# Reading an Antibody Interface: Heavy and Light Chains Against a DUF6504 Domain

The target is a DUF6504 domain-containing protein from Bacillota: MSRILNRPVDVTTGPDGRPAAFRFAGGRERVCAVLDTWMETGRWWEQEPELIAYRVETESGGVFELNFIPREQRWLLYKAYD

The starting antibody, heavy-chain and light-chain variable domains: VH: DVQLQESGPSLVKPSQTLSLTCSVTGDSVLSGLRSWIRKFPGNRLEYMGYVDHDGDIGYNPSLKSRISITRDTSKNQYYLDLNSVTTEDTATYYCANTLYFYWGQGTLVTVSA VL: DIVLTQSPATLSVTPGNSVSLSCRASQSVEENLHWYQQKSHESPRLLIKYAKTLASGIPSRFSGSGSGTDFTLSINSVETEDFGMYFCQQDYEENYTFGGGTKLEIK

Modelled complex:
């Protein structure tokens, strides 16, 4: 079961630039593993922003997808898995 | 360049299944959030449902008994099936990638005896 | 479902003047509120995403403000190409919904 959230979120990054913590449901989620990462390039001919996706596991046992848009310096909490 | 194009019948009889295809070029159908949205006469927009990159599906509850959204990665297409249509299903149907806010040009489907 | 109420339903404006369009949500959608323009026989065109962020290629005379339940789309110095329908849309919570629209007419 999963939910598409696609919400702006503040993400604390680690030394390697990967997500380390973020807020969800009124609490702080701490990342314990990055399970997968991929990149989507969009419309390069129209200078569309790149997106870097991270599927993460948190210390609370949750699994989430976080999207980073480098051109906007914006993080989105895209998806929560239950 | 990314392009989404709807195709299918422009006229469907009541009680039949409305079937539409979204052909995606310049992008993988597996990327983003692949949605169907319709616009009724009178300018009311309705979100119908989606399929995402993992194949997860979400449907508008008012349509849940009648709607199916599927995809075919080999053709780079995704599909809308809406069963048991009535004249109230007359609308312009759009496919869209709602993660990146890309829209097709829309196709008018009229449901009429 | 989260209901989005847009006002006014119709707005007549002389080019060069400025206008504001309202969208009110029946419960908080935080910043997950997007604004579209739709002209006759065209697809919706994204103007503003996440309440305040101008979409790529959209003129700076368009701006968005608000969060939670009350949102505003502002058009500074309306141009003749701006006429058409304007919709707000939320993707905070499924079922995703659109507002009823505001028709902008050139006076």
């Amino acid at each position: 079961m999963s939910r598409i959230l696609n919400r702006p979120v503040d993400v604390t990054t680690g030394p390697d630039g990967r997500p380390a913590a973020f807020r969800f449901a009124g609490g702080r989620e701490r990342v314990c593993a990055v399970l997968d990462t991929w990149m989507e390039t969009g419309r390069w001919w129209e200078q569309e922003p790149e997106l870097i996706a991270y599927r993460v596991e948190t210390e609370s046992g949750g699994v989430f997808e976080l999207n980073f848009i480098p051109r906007e310096q914006r993080w989105l909490l895209y998806k929560a898995y239950d | 360049d990314v392009q989404l194009q709807e195709s299918g019948p422009s006229l469907v009889k009541p009680s039949q299944t409305l079937s539409l295809t979204c052909s995606v070029t310049g992008d993988s159908v597996l990327s983003g959030l692949r949605s169907w949205i319709r616009k009724f006469p009178g300018n009311r927009l309705e979100y119908m449902g989606y399929v995402d990159h993992d194949g997860d599906i979400g449907y508008n509850p008012s349509l849940k008994s009648r709607i199916s959204i599927t995809r075919d990665t080999s053709k780079n297409q995704y599909y809308l099936d809406l069963n048991s249509v009535t004249t109230e299903d007359t609308a312009t149907y759009y496919c869209a990638n709602t993660l990146y806010f890309y829209w097709g040009q829309g196709t008018l489907v009229t449901v009429s005896a | 479902d989260i209901v989005l109420t847009q006002s006014p339903a119709t707005l007549s404006v002389t080019p060069g003047n400025s206008v504001s369009l309202s969208c009110r949500a029946s419960q908080s959608v935080e910043e997950n509120l997007h604004w579209y323009q739709q002209k006759s026989h065209e697809s919706p065109r994204l103007l503003i995403k996440y309440a305040k962020t101008l979409a790529s290629g959209i003129p700076s005379r368009f701006s968005g403000s608000g969060s939670g339940t009350d949102f505003t789309l502002s058009i500074n110095s309306v141009e003749t190409e701006d006429f058409g329908m304007y919709f707000c849309q939320q993707d905070y919570e499924e079922n995703y919904t659109f507002g009823g629209g505001t028709k902008l007419e050139i006076k």

## The site

All structures here are computer models, and each outcome comes from a model scoring those modelled interfaces; nothing was measured. Residues are numbered sequentially along each chain.

The site is mostly strand, with the target's N-terminal segment along one side. It mixes acids (E40, E50, E65, E72), bases (R7, R55, R74, K79) and greasy or aromatic surface (I4, L51, L76, Y78). In the starting model, heavy-chain D52, D54 and D56 reach K79, and D54 also pairs with R55. Heavy-chain Y100 hydrogen-bonds to E40 and packs on L51. On the light-chain side, N32, Y50 and Y92 cover N6, R7 and P8, while K49 pairs with E72.

The template is the best design so far. Each mutant changes it, and replaces it only if it comes out ahead.

## Around target E40 and R74

What happens if heavy-chain D56N (CDR-H2) and Y100N (CDR-H3) join light-chain T53N (CDR-L2)?

Prediction: the mutant scores below the template, which stays. D56 loses its salt bridge with K79 and its hydrogen bond to S2, leaving N56 with only slight contact. N100 keeps the hydrogen bond to E40 but not the packing on E40 and L51. N53 still hydrogen-bonds to R74. A likely reason is that asparagine lacks both aspartate's charge and tyrosine's ring.

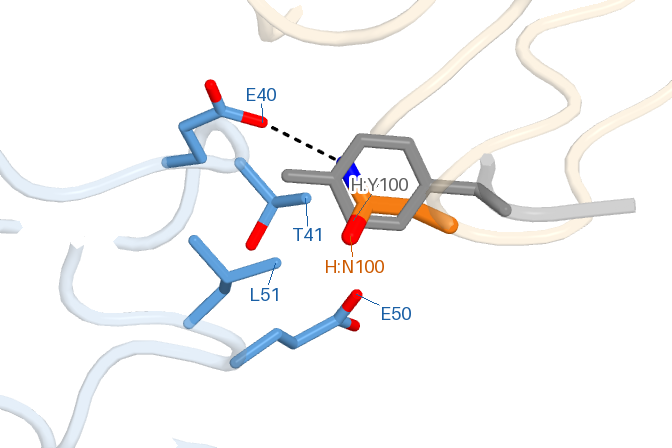
Heavy-chain Y100N near target E40, T41, E50 and L51, with the old side chain gray, the new one orange and the target's residues blue. Here and below, any dashes link polar atoms that lie close in one sampled model; the text counts only contacts that most of the models share.

Now try heavy-chain S31H (CDR-H1) with light-chain T53D (CDR-L2) and Y96W (CDR-L3). Does the trio help?

Prediction: yes, it comes out ahead, and all three changes enter the template. H31 packs on E40, where S31 had only a glancing contact. D53 turns a hydrogen bond to R74 into a salt bridge, and W96 packs on I4. Larger rings and a charge opposite to R74's plausibly contribute, though the shares can't be separated.

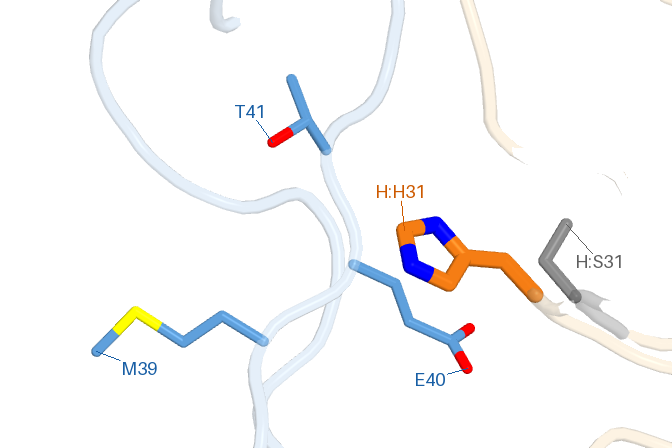
Heavy-chain S31H near target M39, E40 and T41.

## From target N6 to E50

Can the light chain take bigger rings, with N32H (CDR-L1) and Y50W (CDR-L2)?

Prediction: predicted affinity is far lower, and the template stands. N32 had hydrogen-bonded to the backbone of N6 and packed on R7, while Y50 packed on P8 and L76. Neither replacement settles into a reliable modelled position, so contacts can't explain the drop. Extra bulk may fit poorly here.

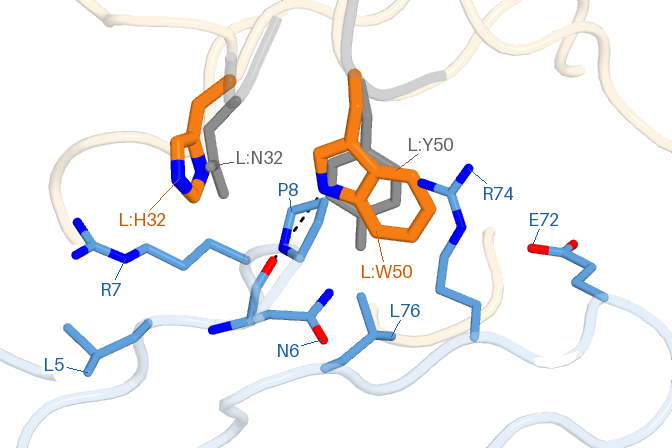
Light-chain Y50W and N32H near target L5, N6, R7, P8, E72, R74 and L76.

How does the heavy chain fare with H31N (CDR-H1) and Y100T (CDR-H3)?

Prediction: the mutant comes out behind, so neither change is kept. N31 still packs on E40. T100, however, keeps only packing on E50, losing the hydrogen bond to E40 and the contact with L51. The light-chain D91 backbone gains a hydrogen bond to N6, yet the score falls. Threonine's smaller, non-aromatic side chain probably covers too little.

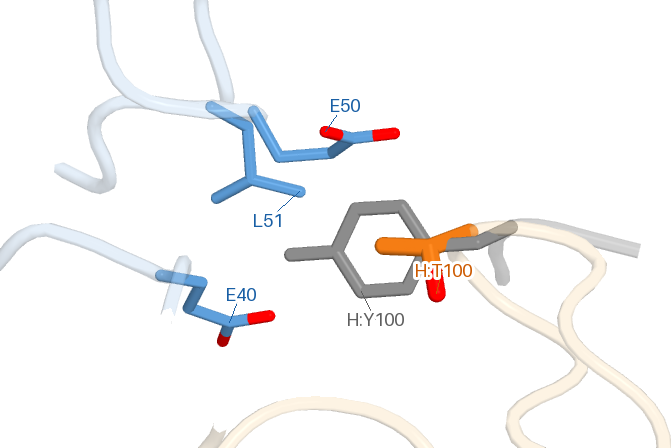
Heavy-chain Y100T near target E40, E50 and L51.

What about heavy-chain T98L (CDR-H3), light-chain N32S (CDR-L1) and light-chain A55S (CDR-L2)?

Prediction: this mutant also scores below the template, which is unchanged. S32 loses the hydrogen bond to the N6 backbone and the packing on R7, keeping only light touches. L98 barely reaches N6, and position 55 has no steady contact either way. Serine's shorter side chain may explain the lost contacts, but the three changes aren't separated.

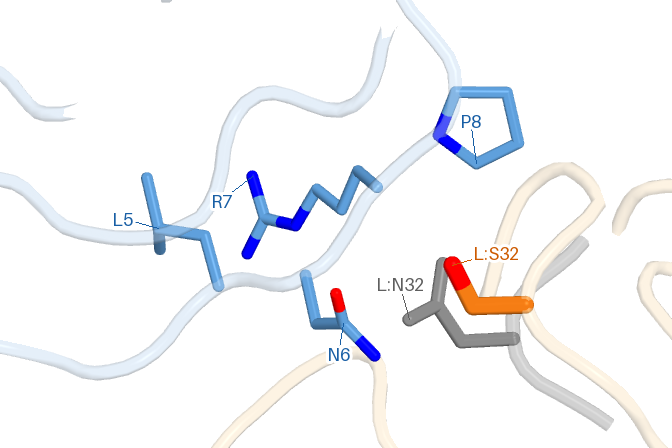
Light-chain N32S near target L5, N6, R7 and P8.

## Beside target T41 and R74

Do heavy-chain D27T (CDR-H1) and light-chain W96F (CDR-L3) shift the balance?

Prediction: the score is about level, and the template stays. Position 27 only grazes T41 with either residue. F96 still packs on I4, as W96 did, probably because both are aromatic and nonpolar.

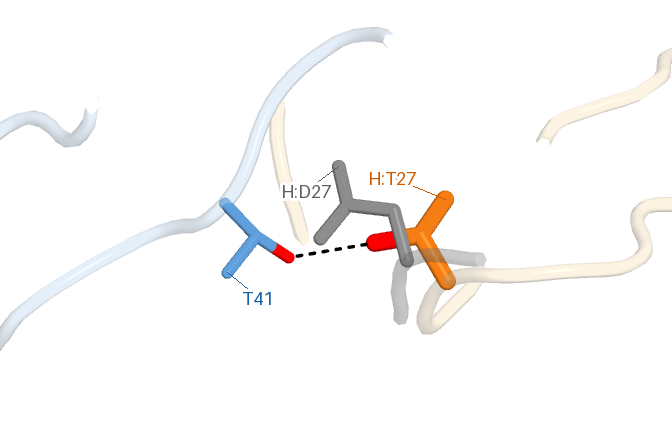
Heavy-chain D27T near target T41.

Would heavy-chain Y102E (CDR-H3) and light-chain D53W (CDR-L2) be noticed?

Prediction: hardly; the mutant roughly ties with the template and isn't adopted. E102 loses Y102's hydrogen bond to E50. W53 gives up the salt bridge with R74 but packs on that arginine instead. A broad ring against R74 may partly make up for the lost charge pairing.

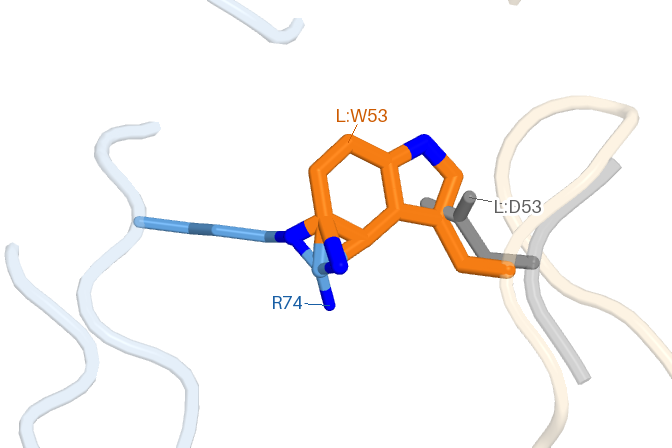
Light-chain D53W near target R74.

## Target Y78 and its neighbors

Put I at glycine's place in heavy-chain G32I (CDR-H1), and add L99H (CDR-H3). Which way does the score go?

Prediction: up. The mutant scores above the template and becomes the new one. G32 offered a backbone hydrogen bond to E40; I32 instead packs on E40, L51 and Y78. H99 keeps L99's packing on Y78 and adds a hydrogen bond to N67. Isoleucine brings nonpolar surface that glycine lacks, and histidine brings polarity, so both may help.

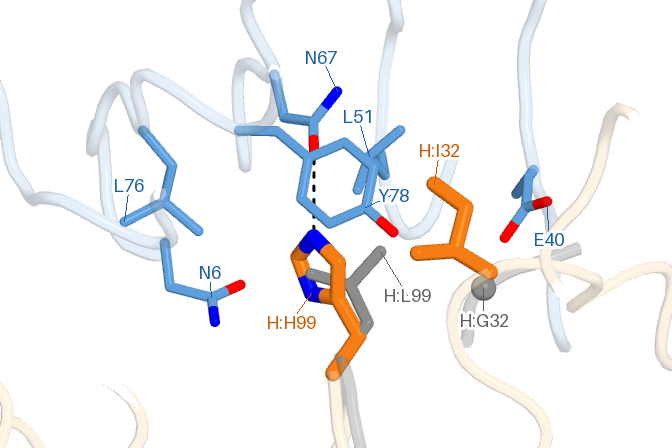
Heavy-chain L99H and G32I near target N6, E40, L51, N67, L76 and Y78.

What do light-chain D53F (CDR-L2) and Y92R (CDR-L3) do together?

Prediction: predicted affinity is much lower, and both changes are dropped. The template has a D53 salt bridge with R74 and Y92 packing on R7. The replacements have no dependable modelled placement, so their contacts say little. One plausible problem is R92's positive charge near R7.

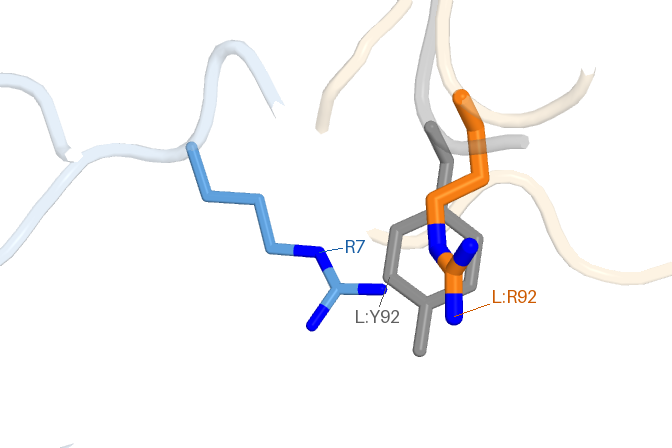
Light-chain Y92R near target R7.

How much rests on two heavy-chain loops, if D52G (CDR-H2) and Y102H (CDR-H3) are made?

Prediction: the mutant falls far behind, leaving the template as it was. D52 had a salt bridge with K79 and a hydrogen bond to Y78; G52 has neither. Y102's faint contact with E50 also goes, as do I32's packing on E40 and Y100's hydrogen bond to E40. Glycine has no side chain to replace the acid, a likely part of the loss.

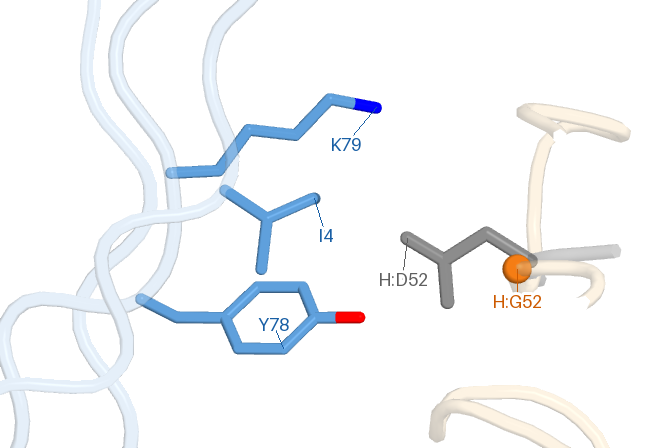
Heavy-chain D52G near target I4, Y78 and K79.

Is a greasy residue enough in heavy-chain H99I (CDR-H3), alongside light-chain D91S (CDR-L3)?

Prediction: this pair scores far below the template, which is kept. I99 still packs on Y78 but loses the hydrogen bond to N67. S91 loses D91's backbone hydrogen bond to N6 and its packing there. Light-chain N32 and W96 also lose contacts with N6 and I4, though E94 gains a hydrogen bond to the I4 backbone. Isoleucine's nonpolar side chain can't hydrogen-bond, but the damage is spread over both chains.

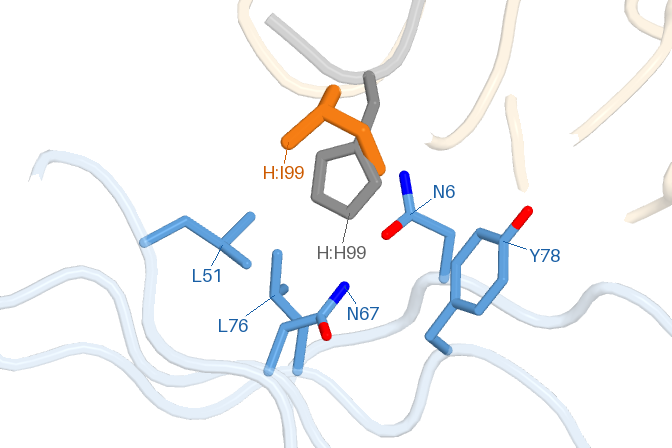
Heavy-chain H99I near target N6, L51, N67, L76 and Y78.

## Around target I4

Does the heavy chain register L30M (CDR-H1) and Y50F (CDR-H2)?

Prediction: not appreciably; the score is about the same and the template remains. M30 moves its packing from E40 to T41, G42 and E50. F50 still packs on I4, plausibly because it keeps the aromatic ring and loses only the hydroxyl.

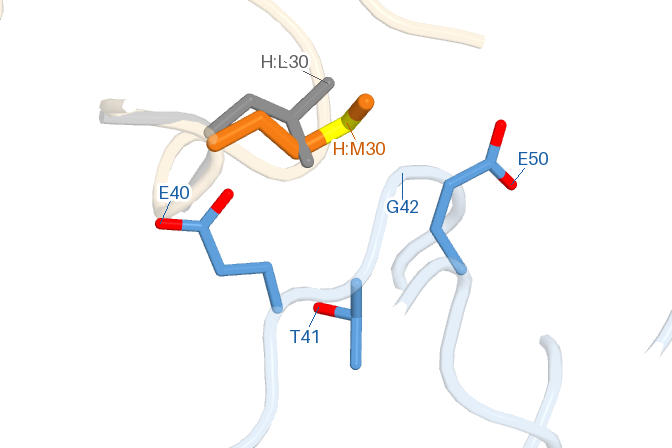
Heavy-chain L30M near target E40, T41, G42 and E50.

Light-chain N32S (CDR-L1) returns, now with W96R (CDR-L3). Does the new partner matter?

Prediction: the mutant comes out ahead, and both changes join the template. This time S32 does hydrogen-bond to the N6 backbone, as N32 did. R96 trades packing on I4 for a hydrogen bond to its backbone. On the heavy chain, the I32 backbone gains hydrogen bonds to E40 and Y78, while H99 loses its bond to N67. Arginine's polar side chain suits a backbone partner, but the gain belongs to the pair.

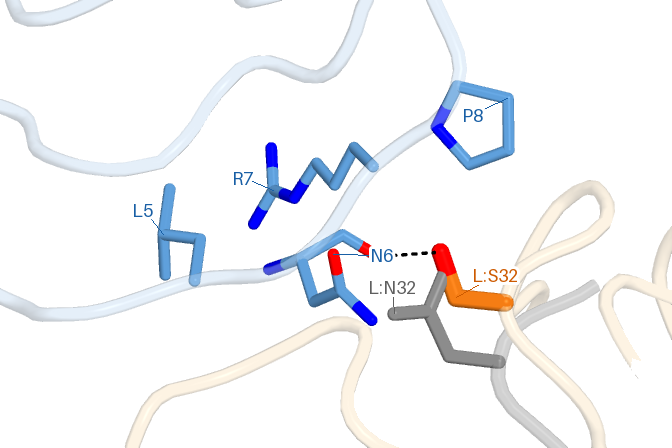
Light-chain N32S near target L5, N6, R7 and P8.

Could charge serve better in heavy-chain I32R (CDR-H1), with light-chain H34S (CDR-L1) and R96L (CDR-L3)?

Prediction: predicted affinity is far lower, and the template holds. R32 gains salt bridges with E40 and E65, but I32's backbone hydrogen bonds disappear. L96 loses the hydrogen bond to the I4 backbone, S34 loses a faint touch on N6, and heavy-chain Y50 and D52 lose contacts with I4. Leucine's nonpolar side chain can't replace arginine's hydrogen bond; new charge pairs evidently don't rescue the whole.

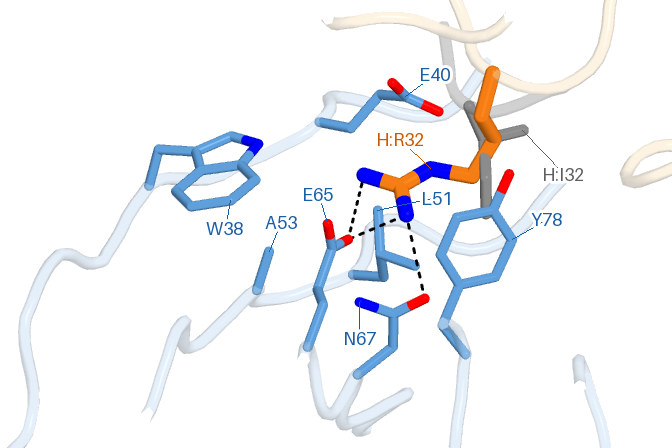
Heavy-chain I32R near target W38, E40, L51, A53, E65, N67 and Y78.

## Along the heavy-chain loops

Does leucine suit heavy-chain H99L (CDR-H3), with light-chain A55S (CDR-L2)?

Prediction: the mutant is about even with the template, which stays. H99 hydrogen-bonds to N6 and packs on Y78; L99 only brushes N6, L51, N67 and Y78. H53 also loses contacts with W38 and E65, while V29 gains packing on E40. The contacts don't clearly explain why the score holds.

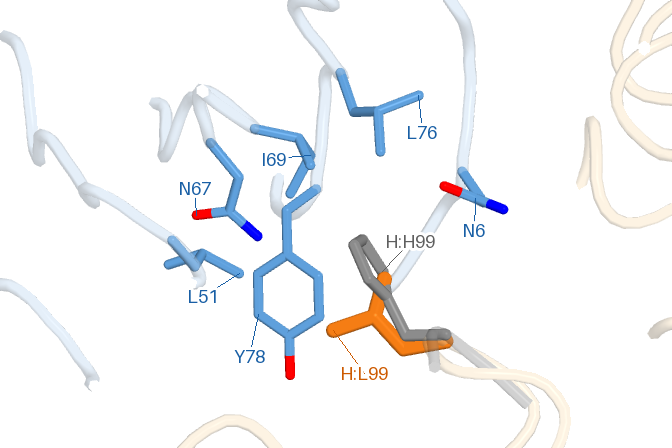
Heavy-chain H99L near target N6, L51, N67, I69, L76 and Y78.

And heavy-chain L30S (CDR-H1), again with light-chain A55S?

Prediction: no real difference, so the template is retained. Both L30 and S30 merely skim E40, and position 55 has no steady contact. With so little contact at either position, there is probably little to lose.

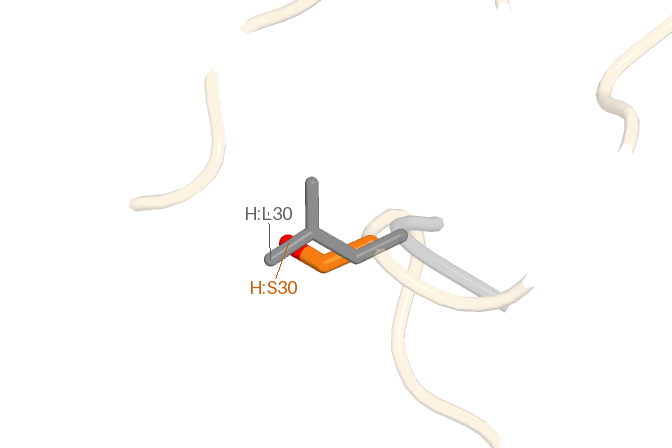
Heavy-chain L30S, with no target residue close enough to be drawn.

What follows from heavy-chain I57T (CDR-H2) and T98L (CDR-H3), plus light-chain A55S?

Prediction: the mutant comes out behind and the template stands. None of the new residues makes a steady contact. Nearby, I32 loses its backbone hydrogen bond to Y78 and L33 its packing on I4, though H31 and L33 gain hydrogen bonds to E40 and Y78. The contacts don't settle the cause.

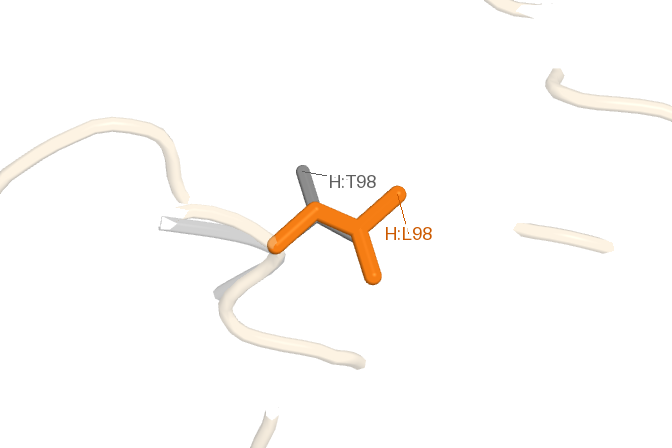
Heavy-chain T98L, with no target residue close enough to be drawn.

## The best design

The overall best is the template formed when light-chain N32S and W96R were added. It carries heavy-chain S31H, G32I and L99H, and light-chain N32S, T53D and Y96R, and scores far above the start: VH: DVQLQESGPSLVKPSQTLSLTCSVTGDSVLHILRSWIRKFPGNRLEYMGYVDHDGDIGYNPSLKSRISITRDTSKNQYYLDLNSVTTEDTATYYCANTHYFYWGQGTLVTVSA VL: DIVLTQSPATLSVTPGNSVSLSCRASQSVEESLHWYQQKSHESPRLLIKYAKDLASGIPSRFSGSGSGTDFTLSINSVETEDFGMYFCQQDYEENRTFGGGTKLEIK

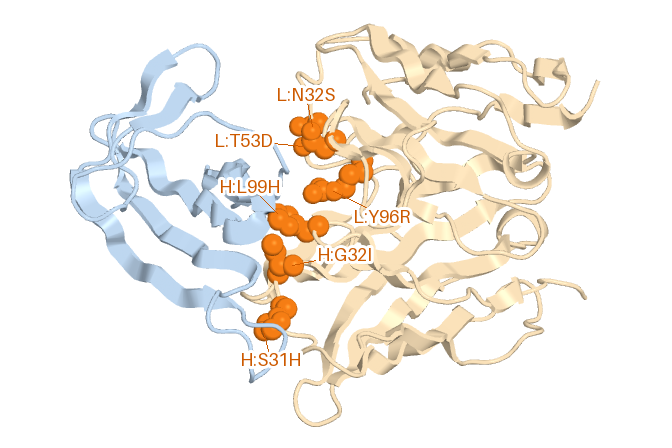
The whole final complex, with the target pale blue, the binder pale orange and the side chains that differ from the start as orange spheres.

## What this target wants from a binder

The predictions favor acids in CDR-H2 facing target K79 and R55: heavy-chain D52, D54 and D56. Mutants that neutralize D56 or remove D52's side chain fall behind, though always with other changes; D54 is untested.

Near E40 and L51, they favor a large aromatic at heavy-chain Y100, since both smaller replacements sit in losing mutants. Beside it, H31 and nonpolar I32 belong to winning groups. At position 99, histidine is favored and leucine is tolerated, while isoleucine appears only in a poor pair. Heavy-chain position 50 needs a ring over I4, and phenylalanine does about as well as tyrosine.

On the light chain, keep Y50 and Y92 over N6, R7 and P8, and D91 beside N6. A small polar residue suits position 32, although serine's record depends on its companions. Position 53 favors an acid for R74, with tryptophan tolerated. Position 96 can pack on I4 through an aromatic or hydrogen-bond to its backbone through arginine; leucine does neither.

Avoid stripping away the acids near K79, shrinking Y100, or placing positive charge near R7. Treat heavy-chain T98L with caution: both mutants containing it score lower, but it was never tested alone.